This site on a protein-tyrosine-phosphatase from Anaerolinea thermolimosa poses a problem of mixed chemistry. A binder must cover nonpolar patches on neighbouring helices and a loop rich in proline and glycine, while accommodating the charged side chains around them. All structures and binding effects described here come from computer modelling rather than measurement.

Target sequence: MRKSILFVCTGNICRSPMAEFIMKHLANHAGMKDELTISSAATSSWEVGEPIHPGTRRVLKKNNIPFDPQKRARQITPQDYQAYDHILVMDEYNLNSMPRSPKIEKLSRYGPPGIPEDIPDPYYTGNFDEVYEYIFASCVGFLKALEKHPKDGGDQ

Starting minibinder, 67 residues: QSERARVGFRVLRLLFQRLKDSEEAVHAIADFTSYDFTNPEEYEAFIAEAKRIFGPEVVDEIERRAR

Predicted complex (target, then binder):
Amino acid sequence: MRKSILFVCTGNICRSPMAEFIMKHLANHAGMKDELTISSAATSSWEVGEPIHPGTRRVLKKNNIPFDPQKRARQITPQDYQAYDHILVMDEYNLNSMPRSPKIEKLSRYGPPGIPEDIPDPYYTGNFDEVYEYIFASCVGFLKALEKHPKDGGDQ
Amino acid sequence: QSERARVGFRVLRLLFQRLKDSEEAVHAIADFTSYDFTNPEEYEAFIAEAKRIFGPEVVDEIERRAR
Repeated sequence: MRKSILFVCTGNICRSPMAEFIMKHLANHAGMKDELTISSAATSSWEVGEPIHPGTRRVLKKNNIPFDPQKRARQITPQDYQAYDHILVMDEYNLNSMPRSPKIEKLSRYGPPGIPEDIPDPYYTGNFDEVYEYIFASCVGFLKALEKHPKDGGDQ
Repeated sequence: QSERARVGFRVLRLLFQRLKDSEEAVHAIADFTSYDFTNPEEYEAFIAEAKRIFGPEVVDEIERRAR
């Protein structure tokens, strides 16, 4: 059974597309490509239709992570909350703008100790390399969690 | 945040980049996320395990680059 993962940040141009393409790359190299559906979305409409931020494109290229250059920002929809098994947000602001649900949690929860609980927004800080390190380590930890806890569809 | 933890995150990334065409490398890196890099004894255990899997010379170079 495929598991579905949605990464969410405020604008869907910096952090959540970075996480999306990192996770796709990790899944491919882990032999899990056919087991996962991975996407990203925004909590706000601010950047809808915009391409991936140049800073995010730069760090993905620098680290040899392929990405879809045609990806455009989209806002999360009511259908997304039902469709995705895991909804991984970047910070408390993202979390507070969304309904309460056990499937919605901070990505940083899966990182090793030392990852900040709220992943900084590089749109404002300019520090895309730092954010890449946090998101990469957290996505690796999330991959490990997926391998240990396959979704149980029997009770639902 | 601990400087040791930041070095640990970089080592994870650099190990992946060095061996990312290997399914074994991805699984090993995933297992390494269970180490507490802020703890000196756990950091050294992580490095020792990485050396066992990838070889001491590879890991020594990566650790040097991560610092």

The binder presents two helices. On the first, Phe9 lies against the target's Pro112–Ile115 loop and Tyr134, Arg13 pairs with target Glu133, and Phe16 sits among target His25, Leu26, His29 and Phe136. On the second, Ile29 and Thr33 cover target Val140, and Asp31 pairs with target Lys144. Each variant is made from, and compared with, the best design so far, called the template.

## Variant 1: positions 1 and 10

With p.Gln1Leu and p.Arg10Glu, computed binding goes down sharply. In the template, Gln1 only grazes target Gly114, and Arg10 grazes target Glu133. The variant cannot be placed reliably, so its contacts are unknown. Repulsion between the new glutamate and target Glu133 is one possible cause.

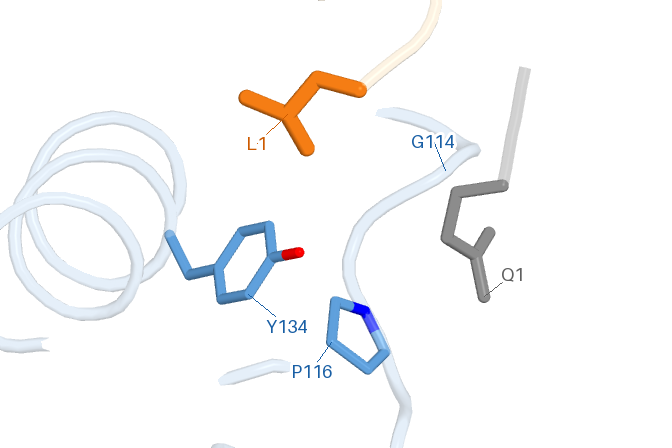
The p.Gln1Leu edit laid onto the template's pose near target Gly114, Pro116 and Tyr134, with the old side chain gray, the new orange and target residues blue. Here and below, any dashes link polar atoms that lie close in one sampled model; a bond that most other predictions lack is treated as absent in the text.

## Variant 2: positions 29 and 34

With p.Ile29Leu and p.Ser34Glu, both in the second helix, the modelled interface improves. Leu29 touches target Val140 less than isoleucine did, and Glu34, like the serine, only brushes target Lys144. Binder His27 settles against target Glu147. Attraction between glutamate and lysine may help, but the contacts offer no clear explanation. Both edits enter the template.

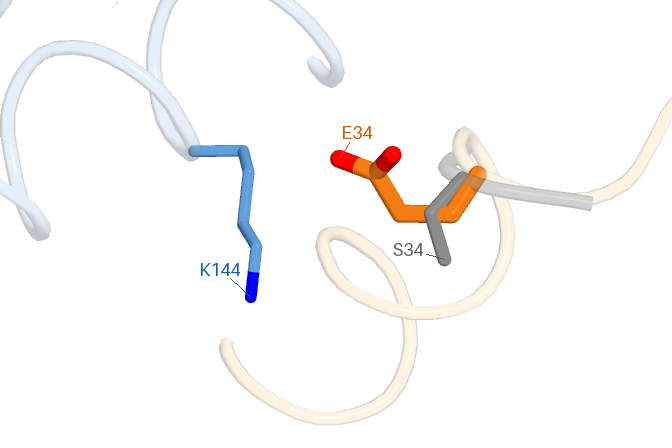
The p.Ser34Glu edit beside target Lys144.

## Variant 3: positions 5 and 12

The variant carrying p.Ala5Val and p.Leu12Phe is predicted to bind much worse. Val5 loses alanine's faint contact with the target loop. Leu12 rested on target Ala137, and phenylalanine also reaches Phe136 and Val140, but binder Phe9, Thr33 and Phe37 each lose a contact. The larger ring may prop the surfaces apart.

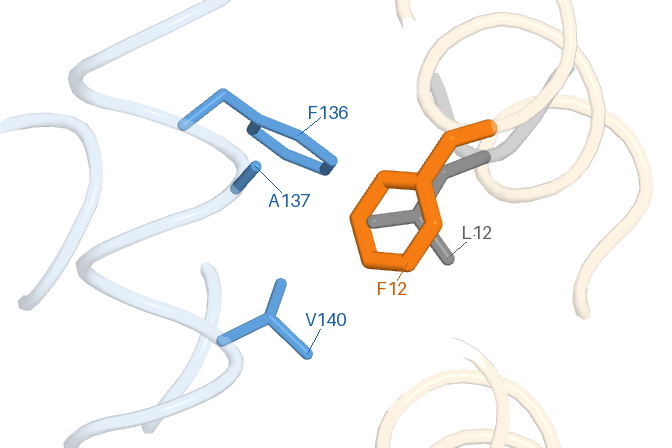
The p.Leu12Phe edit with target Phe136, Ala137 and Val140.

## Variant 4: positions 13 and 22

Predicted affinity is lower with p.Arg13His and p.Ser22Glu. His13 hydrogen-bonds to target Asn63 and Tyr132 but gives up arginine's salt bridge to Glu133, which pairs with binder Arg10 instead. Loop position 22 stays marginal to target His29. A short, mostly neutral histidine may be a poor substitute for arginine's reach and charge.

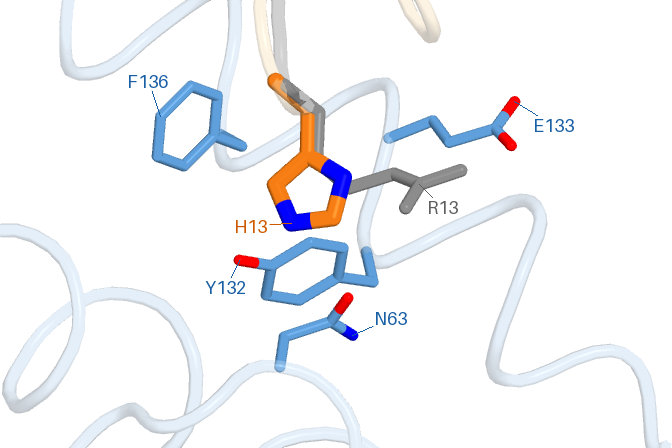
The p.Arg13His edit among target Asn63, Tyr132, Glu133 and Phe136.

## Variant 5: positions 13 and 16

Combining p.Arg13Tyr with p.Phe16Leu makes the modelled interface deteriorate severely, and no dependable pose emerges. Tyrosine cannot reproduce the salt bridge to target Glu133, and leucine offers less surface to the patch around target Leu26 and Phe136. Either loss could be responsible.

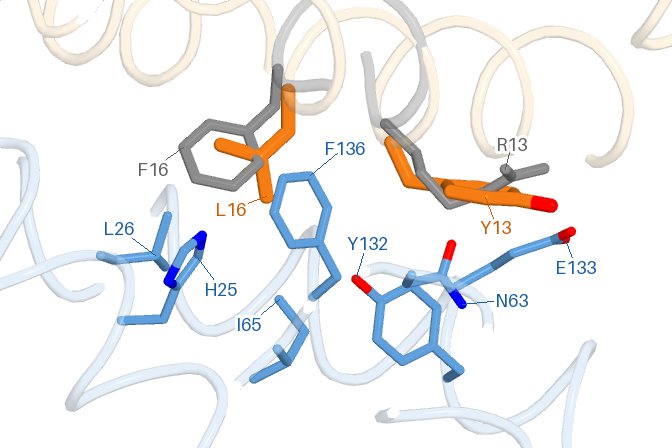
The p.Arg13Tyr and p.Phe16Leu edits with target His25, Leu26, Tyr132, Glu133 and Phe136.

## Variant 6: positions 9 and 27

After p.Phe9Tyr and p.His27Arg, computed binding goes down. Tyr9 keeps the ring's contacts with target Pro112, Ile115 and Tyr134 and adds hydrogen bonds to the loop backbone. Arg27 replaces histidine's hydrogen bond to target Glu147 with a salt bridge but leaves target Ala30. These mostly attractive contacts do not explain the decline, and neither edit can be singled out.

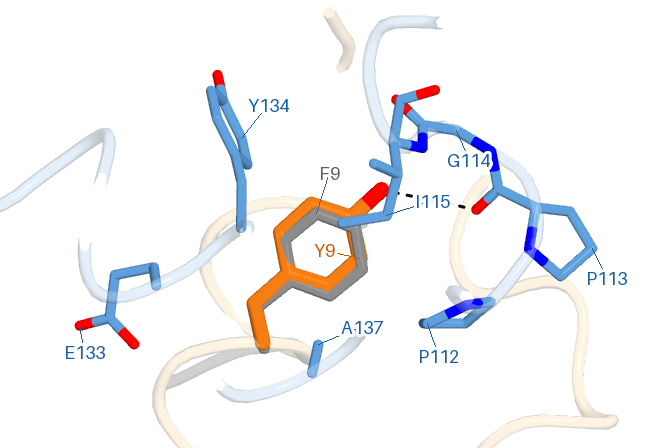
The p.Phe9Tyr edit beside target Pro112 to Ile115 and Tyr134.

## Variant 7: positions 21 and 33

The pair p.Asp21Gln and p.Thr33Met gives much lower predicted affinity, with the binder's placement uncertain. Loop residue Asp21 only skims target His29, whereas Thr33 fits against target Pro112, Val140 and Gly141. A glycine lets another helix approach closely, so there may be no room for methionine.

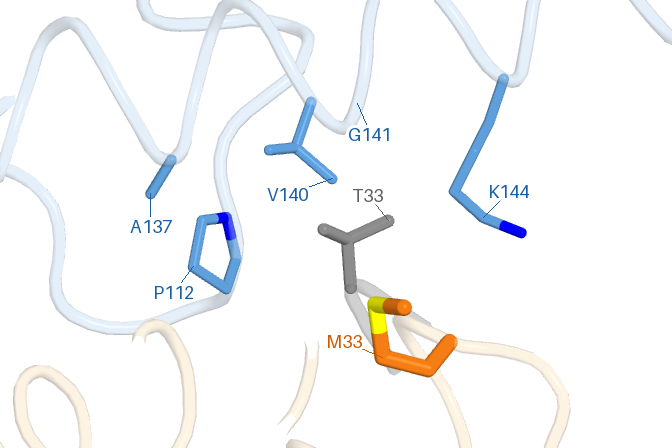
The p.Thr33Met edit with target Pro112, Val140 and Gly141.

## Variant 8: positions 9 and 29

With p.Phe9Leu and p.Leu29Met, the design is predicted to bind worse. Leu9 retains target Pro112, Ile115 and Tyr134 but loses Gly114, suggesting that a flat ring covers this loop better. Met29 is as peripheral to target Val140 as leucine was, and binder His27 sits less closely against target Glu147.

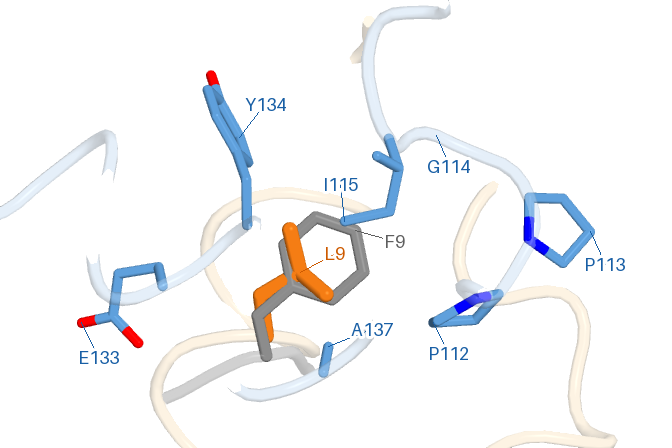
The p.Phe9Leu edit near target Pro112, Gly114, Ile115 and Tyr134.

## Variant 9: positions 6 and 29

The modelled interface deteriorates greatly with p.Arg6Lys and p.Leu29Tyr. Lys6 preserves arginine's salt bridge to target Glu130. Tyr29 spreads over target Phe136, Ala137 and Val140, far beyond leucine's reach, while binder Phe9, Leu12 and Arg13 lose target Tyr134, Ala137 and Phe136, respectively. The tyrosine seems to compete with the first helix for the same surface.

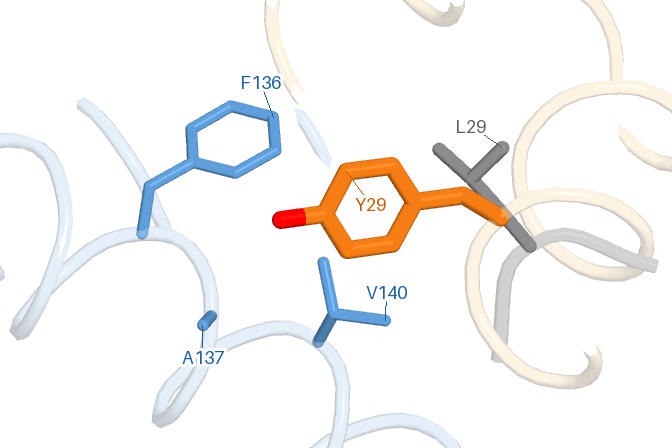
The p.Leu29Tyr edit with target Phe136, Ala137 and Val140.

## Variant 10: positions 16 and 23

Introducing p.Phe16Trp and p.Glu23Leu sends computed binding far down. Trp16 has the same partners as phenylalanine, and Leu23 stays on target Ala30 while adding a backbone hydrogen bond to target His29. However, binder Arg13 loses target Phe136, and binder His27 loosens against target Glu147. Accommodating the larger indole may displace its neighbours.

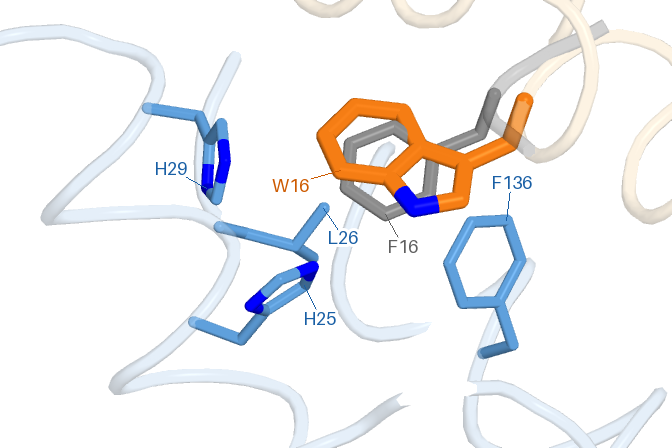
The p.Phe16Trp edit among target His25, Leu26, His29 and Phe136.

## Variant 11: positions 21 and 30

With p.Asp21Leu and p.Ala30Lys, predicted affinity is far lower. Leu21 makes fuller contact with target His29. Binder Ala30 touched only target Lys144, while lysine also reaches Val140 and Leu143 and forms a salt bridge with Glu147. Binder His27 loses that glutamate, and binder Arg13 loosens against target Glu133, so the new contacts may come at the expense of existing ones.

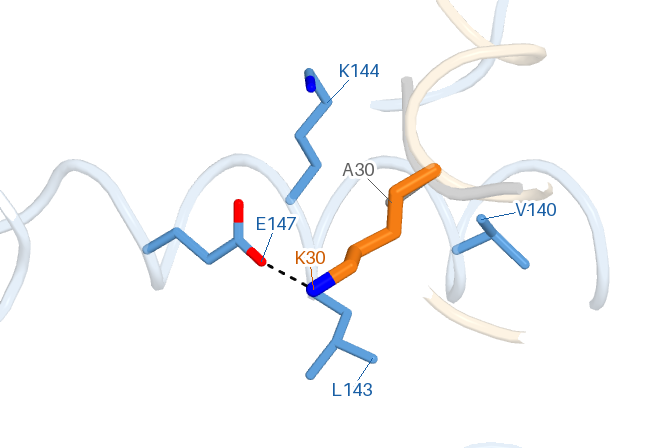
The p.Ala30Lys edit with target Val140, Leu143, Lys144 and Glu147.

## Variant 12: positions 9 and 23

The variant with p.Phe9Tyr and p.Glu23Pro is predicted to bind much better. Tyr9 lies against target Pro112, Ile115 and Tyr134, without phenylalanine's Gly114 contact or the hydrogen bonds of variant 6. Pro23 keeps glutamate's contact with target Ala30. Elsewhere, binder Lys20 closes onto target His29, and binder Ala30 onto target Val140.

Tyrosine's hydroxyl may suit the exposed loop edge, and proline is often comfortable at the start of a helix, but the contacts hardly account for so large a gain. Both edits are carried forward.

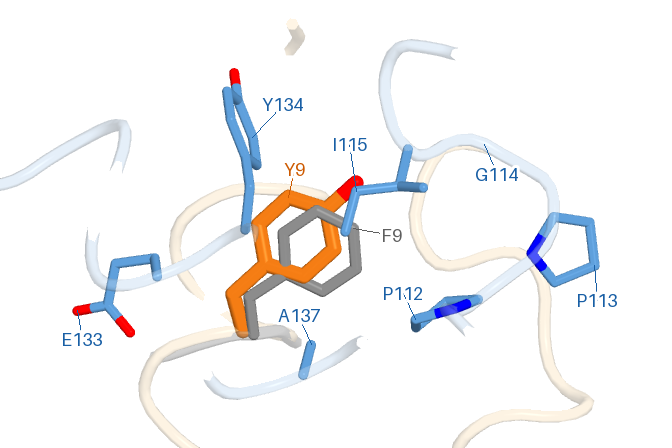
The p.Phe9Tyr edit with target Pro112, Ile115, Glu133 and Tyr134.

## Variant 13: positions 20 and 31

Computed binding goes down steeply with p.Lys20His and p.Asp31Glu. Lys20 lay along target His29 and shared a backbone hydrogen bond with it, whereas histidine scarcely reaches it. Glu31 keeps the salt bridge to target Lys144 and adds packing there, but binder Ala30 loses target Val140. A weaker hold at the end of the first helix is a plausible cause.

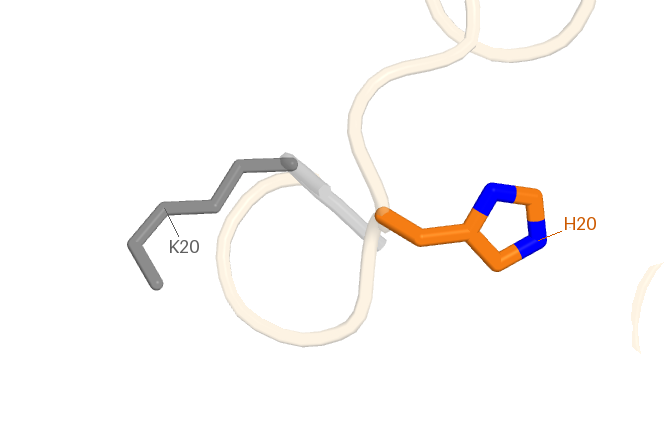
The p.Lys20His edit, with the old binder laid onto the new pose.

## Variant 14: positions 33 and 35

With p.Thr33Leu and p.Tyr35Phe, the modelled interface deteriorates badly, leaving no trustworthy pose. Loop residue Tyr35 had only glancing contact with target Pro112 and Pro113. As in variant 7, a larger side chain replaces Thr33 opposite target Gly141, which again suggests crowding, although losing threonine's hydroxyl could also matter.

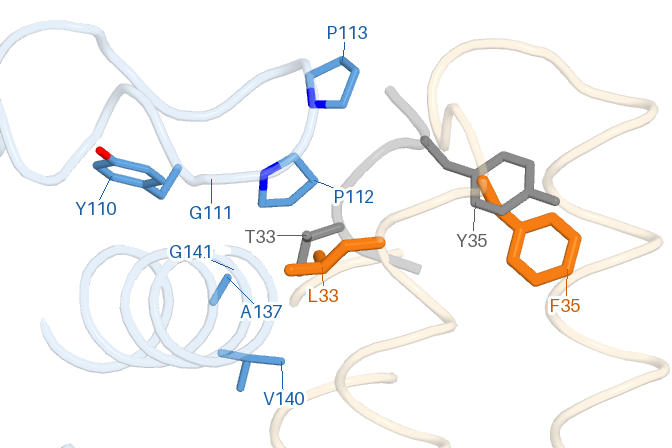
The p.Thr33Leu and p.Tyr35Phe edits near target Pro112, Pro113, Val140 and Gly141.

## Variant 15: positions 12 and 17

Together, p.Leu12Met and p.Gln17Arg give much lower predicted affinity. In the template, Leu12 rests on target Ala137 and Gln17 lightly touches target Asn63. Both replacements are longer and more flexible, which may be costly, but the variant's pose is too uncertain to show why it suffers.

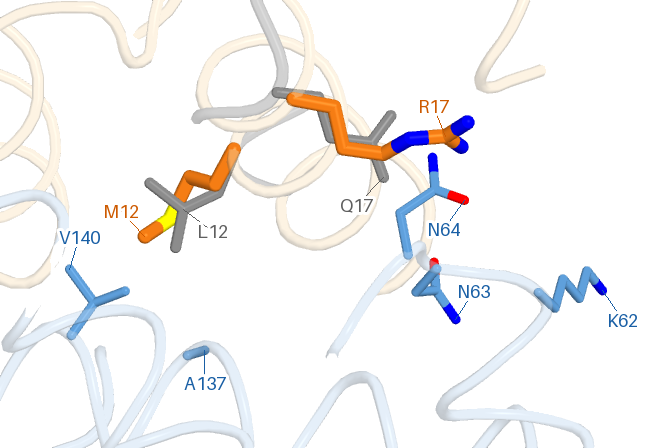
The p.Leu12Met and p.Gln17Arg edits with target Lys62, Asn63, Ala137 and Val140.

## Variant 16: positions 22 and 37

After p.Ser22Asp and p.Phe37Trp, both in loops, computed binding goes up. Asp22 gives up serine's slight contact with target His29, and Trp37 stays on target Pro112. Binder Tyr9 gains target Glu133 and Ala137, and binder Leu12 gains target Phe136, though binder Arg13 loses a hydrogen bond to target Asn63. Proline stacks well on aromatic faces, so the broader indole may help seat the binder. The template takes both edits.

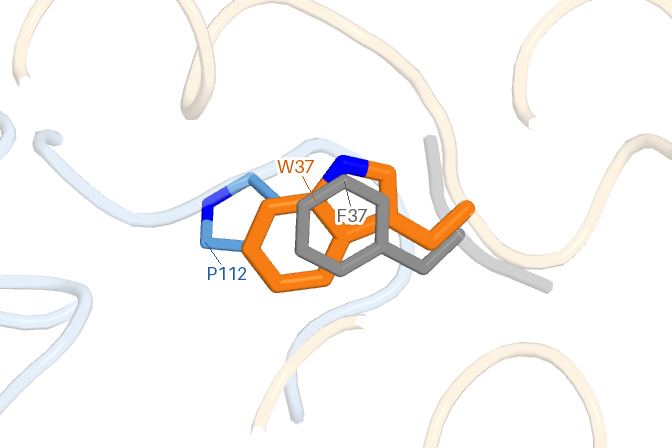
The p.Phe37Trp edit beside target Pro112.

## Variant 17: positions 9 and 16

A design bearing p.Tyr9Arg and p.Phe16Met is predicted to bind far worse. Arg9 hydrogen-bonds to the backbone of target Gly114 but loses Pro112, while binder Gln1 loses its own bond to that backbone. Met16 keeps target Leu26, His29 and Phe136 but misses His25. Flexible chains probably cover these patches less well than rings.

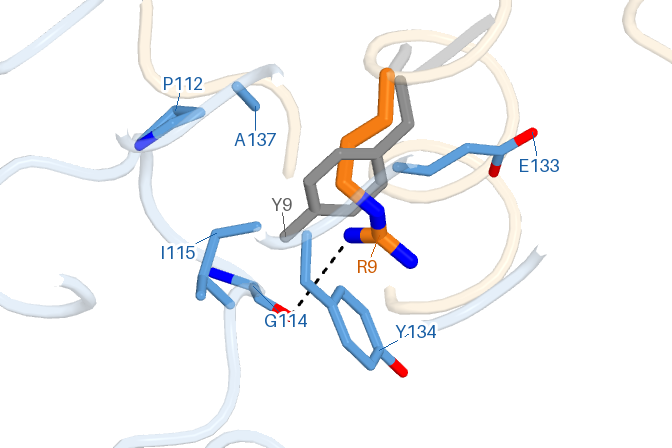
The p.Tyr9Arg edit with target Pro112, Gly114, Ile115 and Tyr134.

## Variant 18: positions 11 and 23

With p.Val11Ile and p.Pro23Glu, predicted affinity is essentially unchanged, and the template stays. Neither residue at position 11 engages the target steadily. Glu23 keeps target Ala30 and adds Gly31, and binder Gln17 hydrogen-bonds to target Asn63. Proline thus appears dispensable here, which indirectly points to Tyr9 for the gain in variant 12.

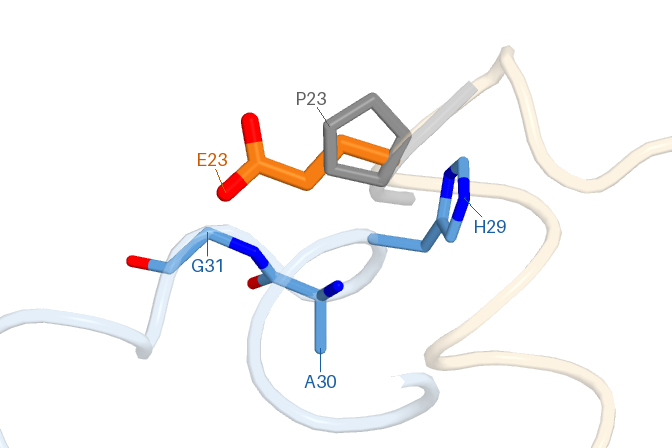
The p.Pro23Glu edit near target His29, Ala30 and Gly31.

## Variant 19: positions 9 and 12

The modelled interface deteriorates with p.Tyr9Phe and p.Leu12Ile. Phe9 retains all of tyrosine's partners, but Ile12 keeps only target Phe136, losing Ala137 and Val140. Binder Gln1 also loses its hydrogen bond to target Gly114. Isoleucine's branching near the backbone may fit poorly, though the missing hydroxyl at position 9 could contribute.

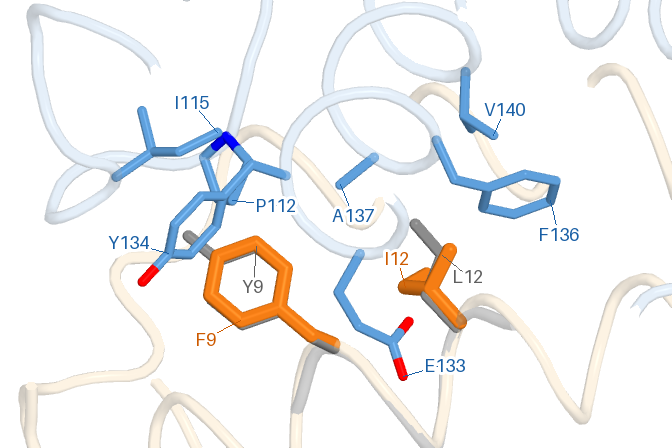
The p.Tyr9Phe and p.Leu12Ile edits with target Pro112, Tyr134, Phe136, Ala137 and Val140.

## What the predictions favor

The best design is variant 16, which is predicted to bind far better than the start and has a confidently modelled interface. It carries p.Phe9Tyr, p.Ser22Asp, p.Glu23Pro, p.Ile29Leu, p.Ser34Glu and p.Phe37Trp.

Final sequence: QSERARVGYRVLRLLFQRLKDDPEAVHALADFTEYDWTNPEEYEAFIAEAKRIFGPEVVDEIERRAR

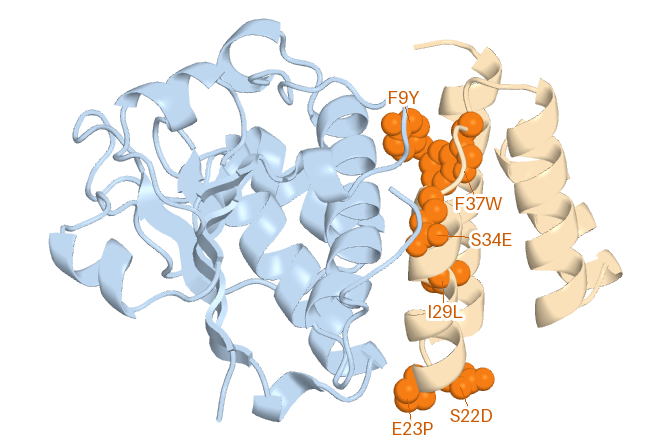
The final complex, with the target pale blue, the binder pale orange and side chains that differ from the start as orange spheres.

Because the edits come in pairs, preferences at single positions remain inferences. On the first helix, the predictions favor an aromatic ring at position 9, probably tyrosine, against the target's Pro112 loop and Tyr134. They favor leucine at 12 over target Ala137, arginine at 13 to reach target Glu133, and phenylalanine at 16 and lysine at 20 around target His29.

On the second helix, they favor modest side chains facing target Val140 and Gly141: leucine at 29, alanine at 30 and threonine at 33. Acidic residues at 31 and 34 pair with target Lys144 in the final model, and a broad ring at loop position 37 covers target Pro112. Position 23 accepts either proline or glutamate.

The predictions disfavor extra bulk at binder positions 12, 16, 29, 30 and 33, removal of the rings at 9 and 16, and loss of the long basic side chains at 10, 13 and 20. On this surface, a residue that gains contacts often does so as its neighbours lose theirs, so each edit is best judged across the whole interface.